# Shaping a minibinder against dihydrofolate reductase

The target is dihydrofolate reductase from *Amedibacillus dolichus*.

Target sequence: MIAMIVAVDKNGLIGNKNRLPWHCPEDLKHFYRTIKNHELLMGKRTFDSIRLKDNVVHVVTHQTIKEQDNIRICTDLSAFLKQWQTSEKTLFVCGGASIYQQAFPFCSEAYVSVIDGEYQGDCYLPPMDFSLFQQKQKIPMNGFVLYHFKDRR

Starting binder: NPPLDDTIMDLILLTQYKRTLRQLRRVQARGGSAAEEARLQRKVEMYRRYLRERAERRRAERERQQ

Computed backbone of the complex, before any changes:
Amino acid sequence: MIAMIVAVDKNGLIGNKNRLPWHCPEDLKHFYRTIKNHELLMGKRTFDSIRLKDNVVHVVTHQTIKEQDNIRICTDLSAFLKQWQTSEKTLFVCGGASIYQQAFPFCSEAYVSVIDGEYQGDCYLPPMDFSLFQQKQKIPMNGFVLYHFKDRR
Amino acid sequence: NPPLDDTIMDLILLTQYKRTLRQLRRVQARGGSAAEEARLQRKVEMYRRYLRERAERRRAERERQQ
Repeated sequence: MIAMIVAVDKNGLIGNKNRLPWHCPEDLKHFYRTIKNHELLMGKRTFDSIRLKDNVVHVVTHQTIKEQDNIRICTDLSAFLKQWQTSEKTLFVCGGASIYQQAFPFCSEAYVSVIDGEYQGDCYLPPMDFSLFQQKQKIPMNGFVLYHFKDRR
Repeated sequence: NPPLDDTIMDLILLTQYKRTLRQLRRVQARGGSAAEEARLQRKVEMYRRYLRERAERRRAERERQQ
């Protein structure tokens, strides 16, 4: 099963110069709690921006990465997503924009944090048709609103 | 079960479309590069396609529920 996890502002902004545009510790706590004990999928730029020692991390790249026990290289993203789509385990897709765009058709769940305020940045969530999902939860938090979606198909 | 009404992601999609359209209009007014204009035109067309497909899907869903 594949789930997407993302934080956006009201304009769909997700990043600025490979960093988050905002400072929202409560959303960061939500992120780490949600991914705990699950495997992750992300692009190289996102991987370079975060430290994750307790999760298996699949990095989408053709570049060489110093291998560690918890780090895997993914070079055929489409085949990888098809395999995980039918798995009993959960894979969390953590970005960036290109990885979200390619993975979205394979996702059966989405966790979307809408961060309070409006920010400046250079990376936006690609257009995605969330009408394929049902909104299951809307949870106001300190500094953001958490939305949980499940595939209606 | 929640109905097929507007969602926060639909509102964000509409905001992104409107922002992109404003960017295109500004580039056209300033005489920006042809490459930047073409990129923004493709992006506007992409948003219009997604919005049209979404509307068609919502109409079909309402018809099945009647």

Structures and binding changes alike are computed rather than measured, reflecting how a prediction model judges each mutant's interface.

## The contact faces of the two helices

With the binder's Arg57 changed to Thr, is predicted binding stronger or weaker? Neither; it is about equal, so the starting design remains the running best. Arg57, on the second helix, forms a salt bridge with target Asp129, while the shorter Thr rests against target Ser131. Elsewhere binder Ile12 leaves target Lys10, but binder Asp5 and Asp6 pair with target Lys138 and Arg152, which may offset the losses.

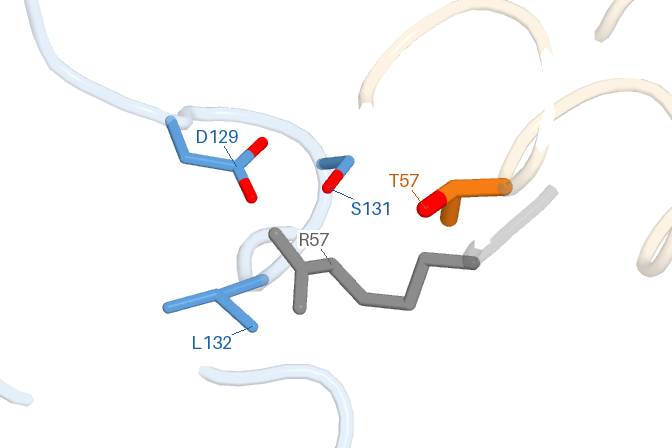
Arg57 to Thr beside target Asp129 and Ser131, with the old side chain gray, the new one orange and target residues blue. Here and below, any dashes link polar atoms that lie close in one sampled model; the text goes by what most predictions agree on, which may be fewer bonds.

Would you call Met9 to Ile with Ile12 to Ser a gain, a loss or neutral? A predicted loss. On the first helix, Met9 normally nestles against target Val112, Phe130 and Phe149, and Ile12 against target Lys10. The model cannot place this mutant reliably. Branched Ile may fit the hydrophobic patch poorly, or small, polar Ser may give up useful packing.

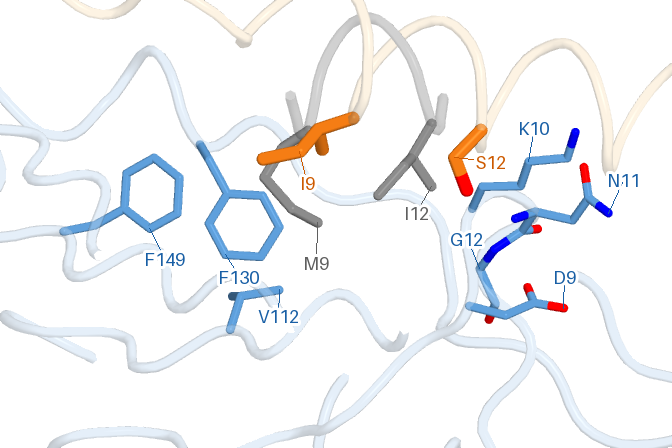
Met9 to Ile and Ile12 to Ser, with target Lys10, Val112, Phe130 and Phe149.

Is binding gained or reduced with Arg19 to Ala? Neither; the prediction hardly moves. Arg19 hydrogen-bonds to target Tyr124, and Ala makes no lasting contact, so in the starting design that bond appears dispensable.

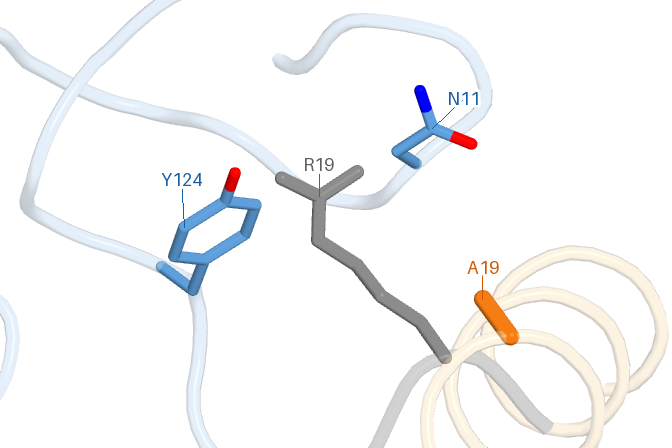
Arg19 to Ala, with target Asn11 and Tyr124.

How do Pro2 to Val and Tyr47 to Arg together alter the interaction? The modelled interaction is diminished, and the binder's position becomes uncertain. Pro2, in the opening loop, has no regular partner, whereas Tyr47 lies against target Pro127. Aromatic rings pack well on proline, making the loss of Tyr the likelier cause, though neither change is tested alone.

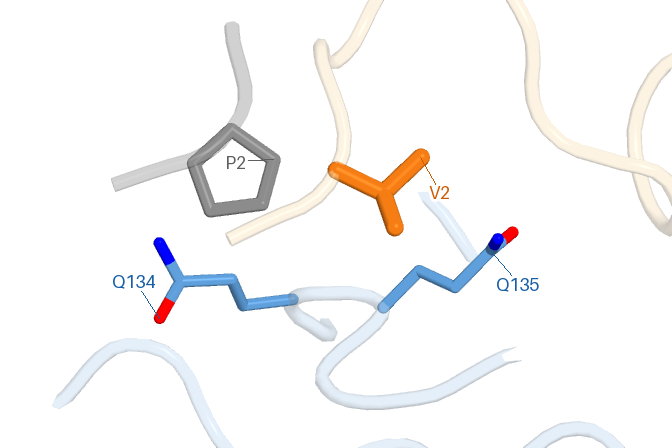
Pro2 to Val, with target Gln134 and Gln135.

Does Thr15 to Ala strengthen binding? Yes, predicted binding improves, and this mutant becomes the running best. Thr15 presses on target Asn11, while Ala only grazes that residue and neighboring Lys10. Meanwhile binder Ile8 reaches target Val114, and binder Arg54 meets target Ser131. A smaller side chain that favors helices may let the binder settle more comfortably.

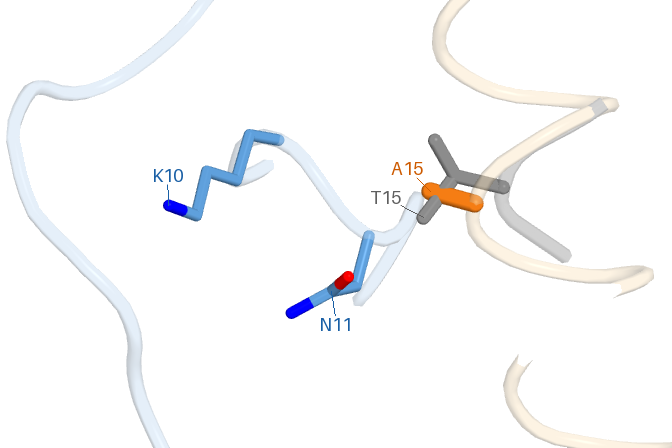
Thr15 to Ala, with target Lys10 and Asn11.

Which word fits binding after Met9 to Leu with Arg19 to Ser, stronger or weaker? Weaker, the model predicts, with no dependable arrangement of the complex. The changes replace both the Met on the target's hydrophobic patch and the Arg on target Tyr124. Both mutants lacking Met9 fare worse, hinting that its flexible, unbranched chain matters, but each carries a second change.

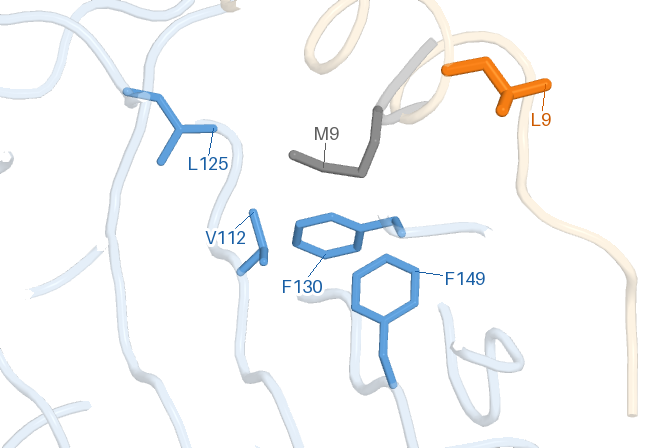
Met9 to Leu, with target Val112, Leu125, Phe130 and Phe149.

## Along the target from Tyr124 to Ser131

Is Gln16 to Leu with Arg54 to Phe a gain, a loss or neutral? A large predicted gain, and both changes join Ala15 in the running best. Gln16 hydrogen-bonds to the backbone of target Leu125; Leu instead fits against target Gly12, Tyr124 and Leu125. Arg54 touches target Ser131 but sits near the like charge of target Arg152; Phe keeps the Ser131 contact and adds target Phe130.

The surroundings adjust too. Binder Tyr47 takes over the bond to the Leu125 backbone, and binder Ala15 and Lys43 settle on target Asn11 and Pro127. Binder Leu13 leaves that proline, and binder Arg57 loses its salt bridge. Burying more nonpolar surface and easing repulsion could both help, but we cannot divide the credit.

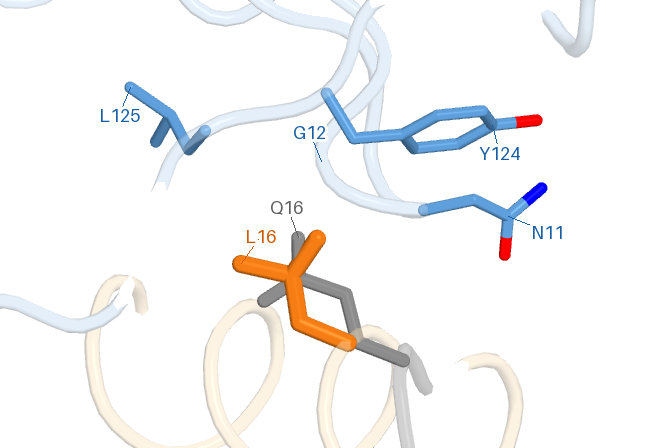
Gln16 to Leu, with target Gly12, Tyr124 and Leu125.

Do Arg19 to Leu and Glu61 to Arg raise binding or reduce it? They sharply reduce predicted binding, leaving no trustworthy model of the complex. Leu cannot make the hydrogen bond that Arg19 offers target Tyr124. Glu61 only brushes target Arg152, and Arg there could bring positive charges together. Either change might be responsible.

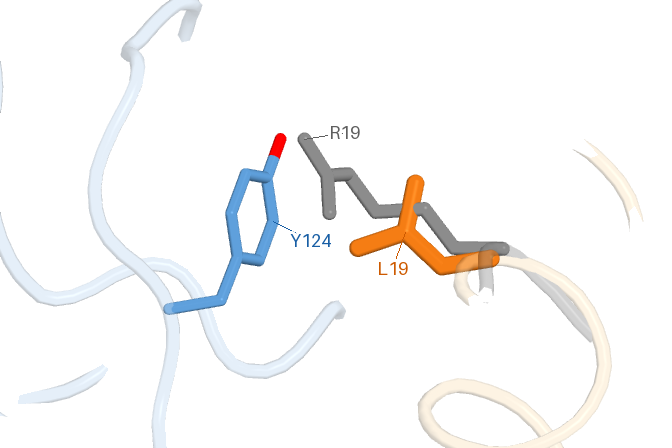
Arg19 to Leu near target Tyr124, with the mutant laid onto the earlier design's pose.

What does Arg57 to Phe do to the interaction? It is predicted to diminish it. In the running best, Arg57 lies against target Arg152 and hydrogen-bonds to the backbone of target Ser131. Phe keeps the packing and removes the repulsion, but cannot make the bond, which may be worth more here. Thr is tolerated in the starting design, so the need for Arg may depend on its surroundings.

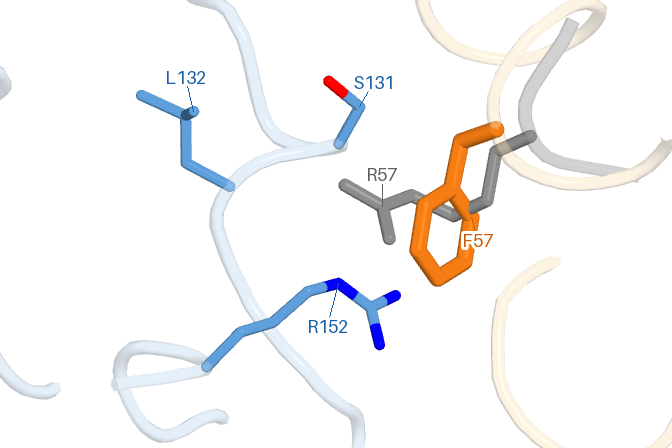
Arg57 to Phe, with target Ser131, Leu132 and Arg152.

Does Tyr50 to Arg tighten the binder's hold? No, predicted binding gets weaker. Tyr50 spreads across target Pro127, Met128 and Asp129, while Arg scarcely reaches the proline and forms no salt bridge with the aspartate. Binder Lys43 and Tyr47 also lose contacts along this loop, although binder Leu13 and Phe54 gain some. The broad ring seems to suit this surface better than a flexible, charged chain.

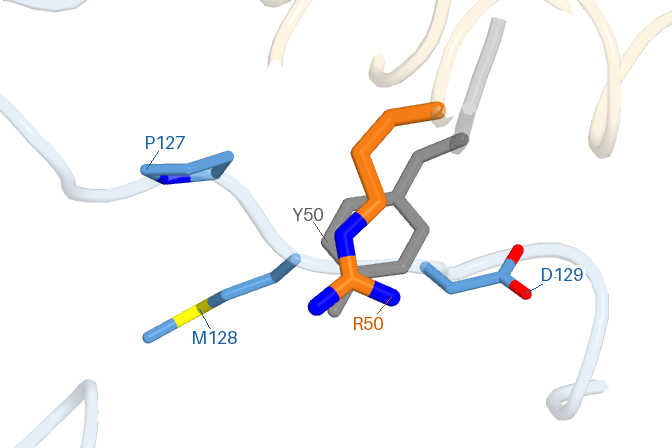
Tyr50 to Arg, with target Pro127, Met128 and Asp129.

Stronger or weaker: what do you expect from Arg19 to Gln? Far weaker in the prediction, which finds no convincing placement for the binder. Arg19 both leans on and hydrogen-bonds to target Tyr124, and the shorter, neutral Gln may be unable to substitute. Yet Ala is tolerated in the starting design. The running best may depend more on Arg19, though the contacts do not show why.

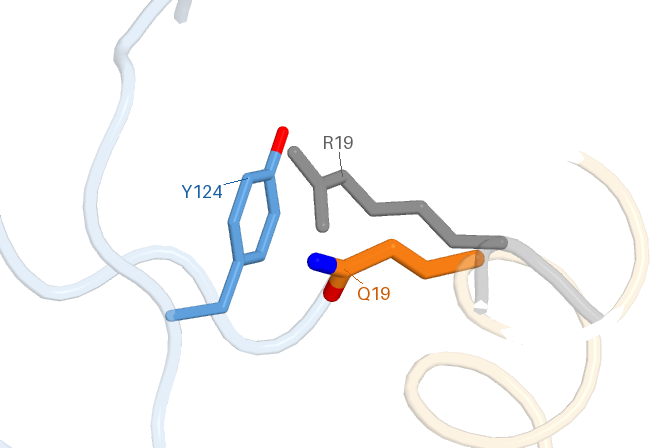
Arg19 to Gln, with target Tyr124.

Does Leu16 to Ile count as a gain, a loss or neutral? A computed loss. Both side chains touch target Gly12, Tyr124 and Leu125, so their partners alone do not explain it. Elsewhere, binder Lys43, Tyr47 and Tyr50 lose some packing on the target's Pro126 to Met128 stretch, while binder Ile12, Leu13 and Phe54 gain contacts. Branching nearer the backbone may nudge the helices into a poorer fit.

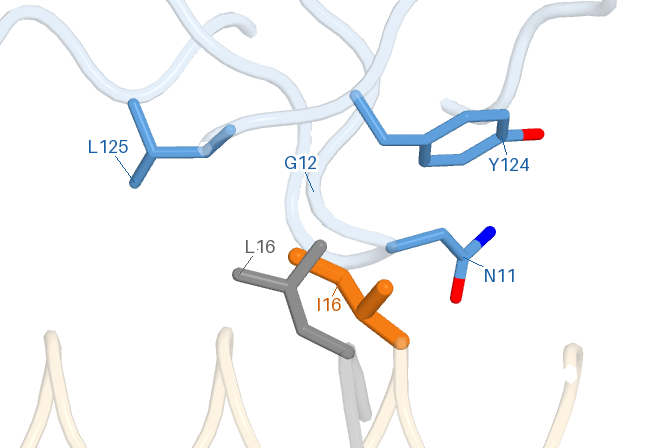
Leu16 to Ile, with target Gly12, Tyr124 and Leu125.

## Charged residues on the second helix

With Glu53 to Arg, is binding gained or reduced? Gained, according to the model, and Arg53 is carried into the running best. Glu53 only skims target Asp129 and Ser131, putting one negative charge near another. Arg forms a salt bridge with that aspartate, and binder Arg57 adds a hydrogen bond to the backbone of target Phe133. Complementing the target's charge is the likely benefit.

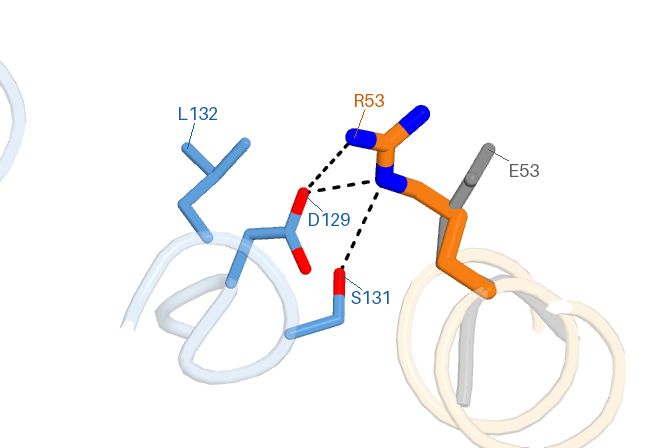
Glu53 to Arg, with target Asp129, Ser131 and Leu132.

How does the interaction respond to Arg49 to Leu with Glu61 to Asp? It is essentially unaltered in the prediction, and neither change is kept. Position 49 has no stable contact with the target as either Arg or Leu. Asp61 forms a salt bridge with target Arg152 that Glu61 lacks, but the pair of changes brings no clear benefit.

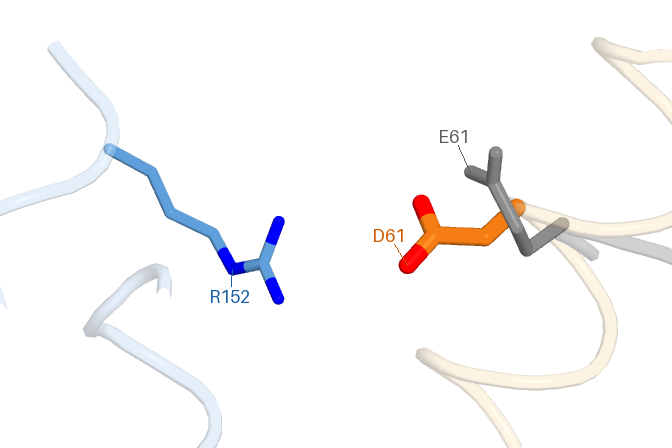
Glu61 to Asp, with target Arg152.

## The two ends of the binder and the Asp129 region

Does Ile8 to Pro strengthen binding? No, predicted binding stays about the same, and Ile remains. Pro touches target Val114 and Tyr147 just as Ile does. Binder Asp6 gains a salt bridge with target Lys138, while binder Asp5 and Arg57 lose hydrogen bonds to target Gln135 and Ser131. Proline usually disrupts helices, but is probably tolerated here because the first helix is only beginning.

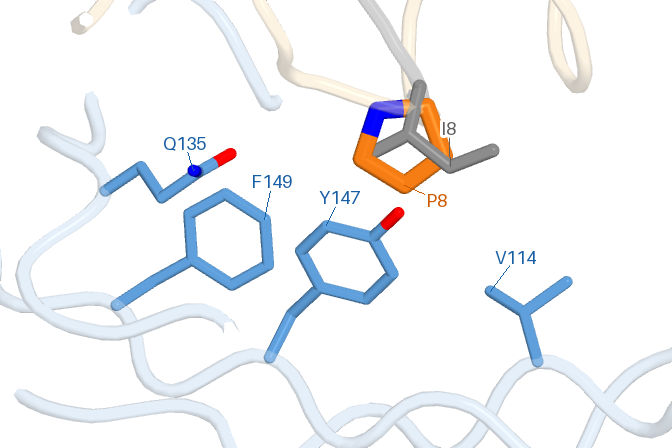
Ile8 to Pro, with target Val114 and Tyr147.

If Ile8 to Pro comes with Leu51 to Ile, is binding stronger or weaker? Neither; it is modelled as about equal, so the running best stands. Position 51 makes no steady contact in either form. Pro8 keeps target Tyr147 but loses target Val114, and binder Met9 slips off target Val112. New contacts from binder Asp6 to target Gln135 and Lys138, and from binder Thr7 to target Phe149, may compensate.

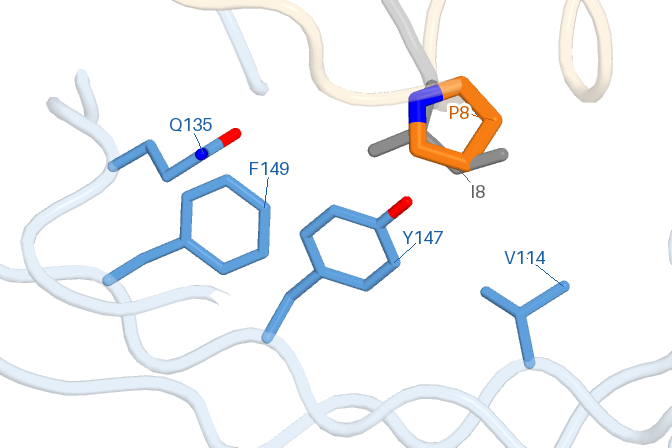
Ile8 to Pro, with target Val114, Gln135, Tyr147 and Phe149.

Gain, loss or neutral: where does Pro2 to Arg with Arg53 to Trp belong? It is a large predicted loss. Position 2 has no consistent partner before or after. Trp53 rests on target Ser131 but gives up the salt bridge to target Asp129, and binder Asp5 and Arg57 lose hydrogen bonds to target Gln135 and Phe133. The contacts point toward position 53, though a role for Arg2 cannot be excluded.

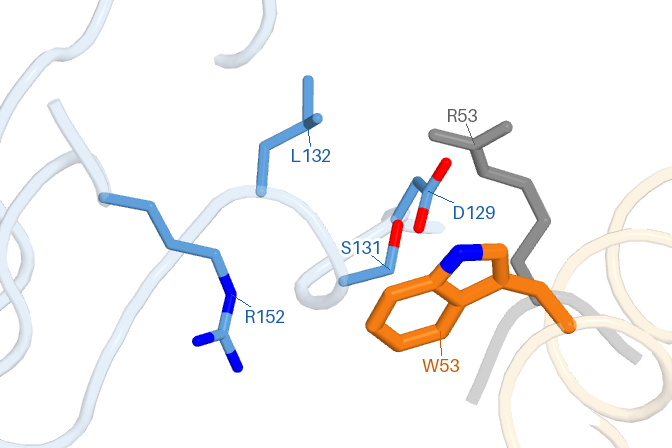
Arg53 to Trp, with target Asp129, Ser131 and Arg152.

Is binding gained or reduced with Glu61 to Asp alone? Neither; predicted binding is about unchanged, and Glu stays. Asp again pairs with target Arg152, where Glu has no lasting contact. A salt bridge near the end of a helix may be too exposed to water to add much.

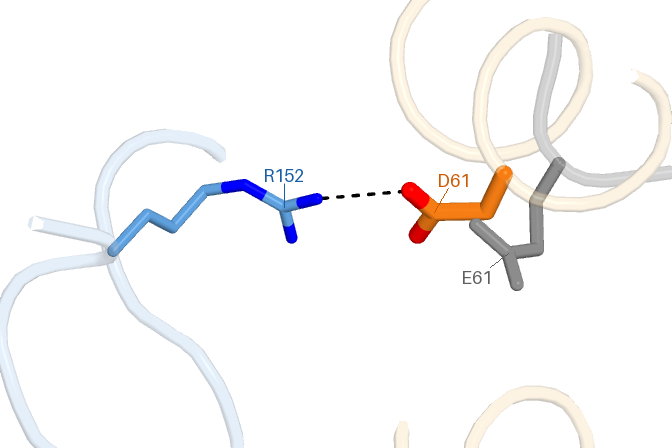
Glu61 to Asp, with target Arg152.

## The whole interface

The best design overall carries Thr15 to Ala, Gln16 to Leu, Glu53 to Arg and Arg54 to Phe. Its predicted binding is far better than that of the starting design, and its interface is modelled with confidence.

Final binder: NPPLDDTIMDLILLALYKRTLRQLRRVQARGGSAAEEARLQRKVEMYRRYLRRFAERRRAERERQQ

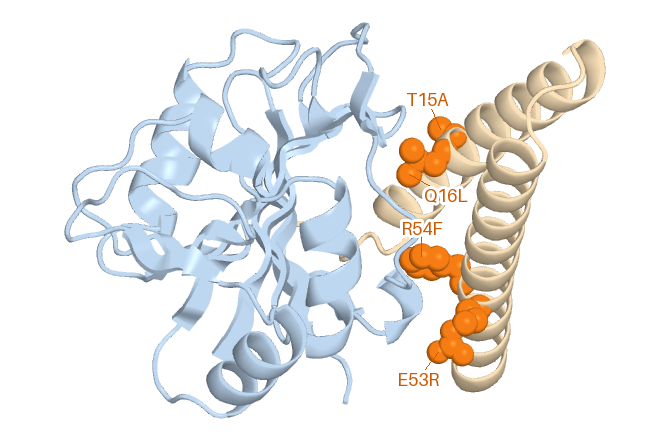
The final complex, with the target pale blue, the binder pale orange and side chains that differ from the start as orange spheres.

So what does this target want from a binder? On the first helix, the predictions favor well-fitted nonpolar side chains: small Ala15 beside target Asn11, and Leu16 against target Gly12, Tyr124 and Leu125. Met9 on target Val112, Phe130 and Phe149 also looks worth keeping, though it is only changed alongside other residues. In the improved interface, they favor Arg19 on target Tyr124.

On the second helix, they favor aromatic rings along the target's Leu125 to Ser131 stretch, supplied by Tyr47, Tyr50 and Phe54, with the clearest evidence for Tyr50. They also favor positive Arg53 opposite target Asp129, and Arg57 donating hydrogen bonds to the target backbone. Binder positions 8, 49, 51 and 61 tolerate the changes tried without clear gain.

The predictions argue against Ile at 16, replacing Arg19 in the improved design, trading either contact tyrosine for Arg, and putting aromatic rings in place of Arg53 or Arg57. They also caution against assuming that every new salt bridge helps: the one from Arg53 comes with a predicted gain, while the one from Asp61 does not.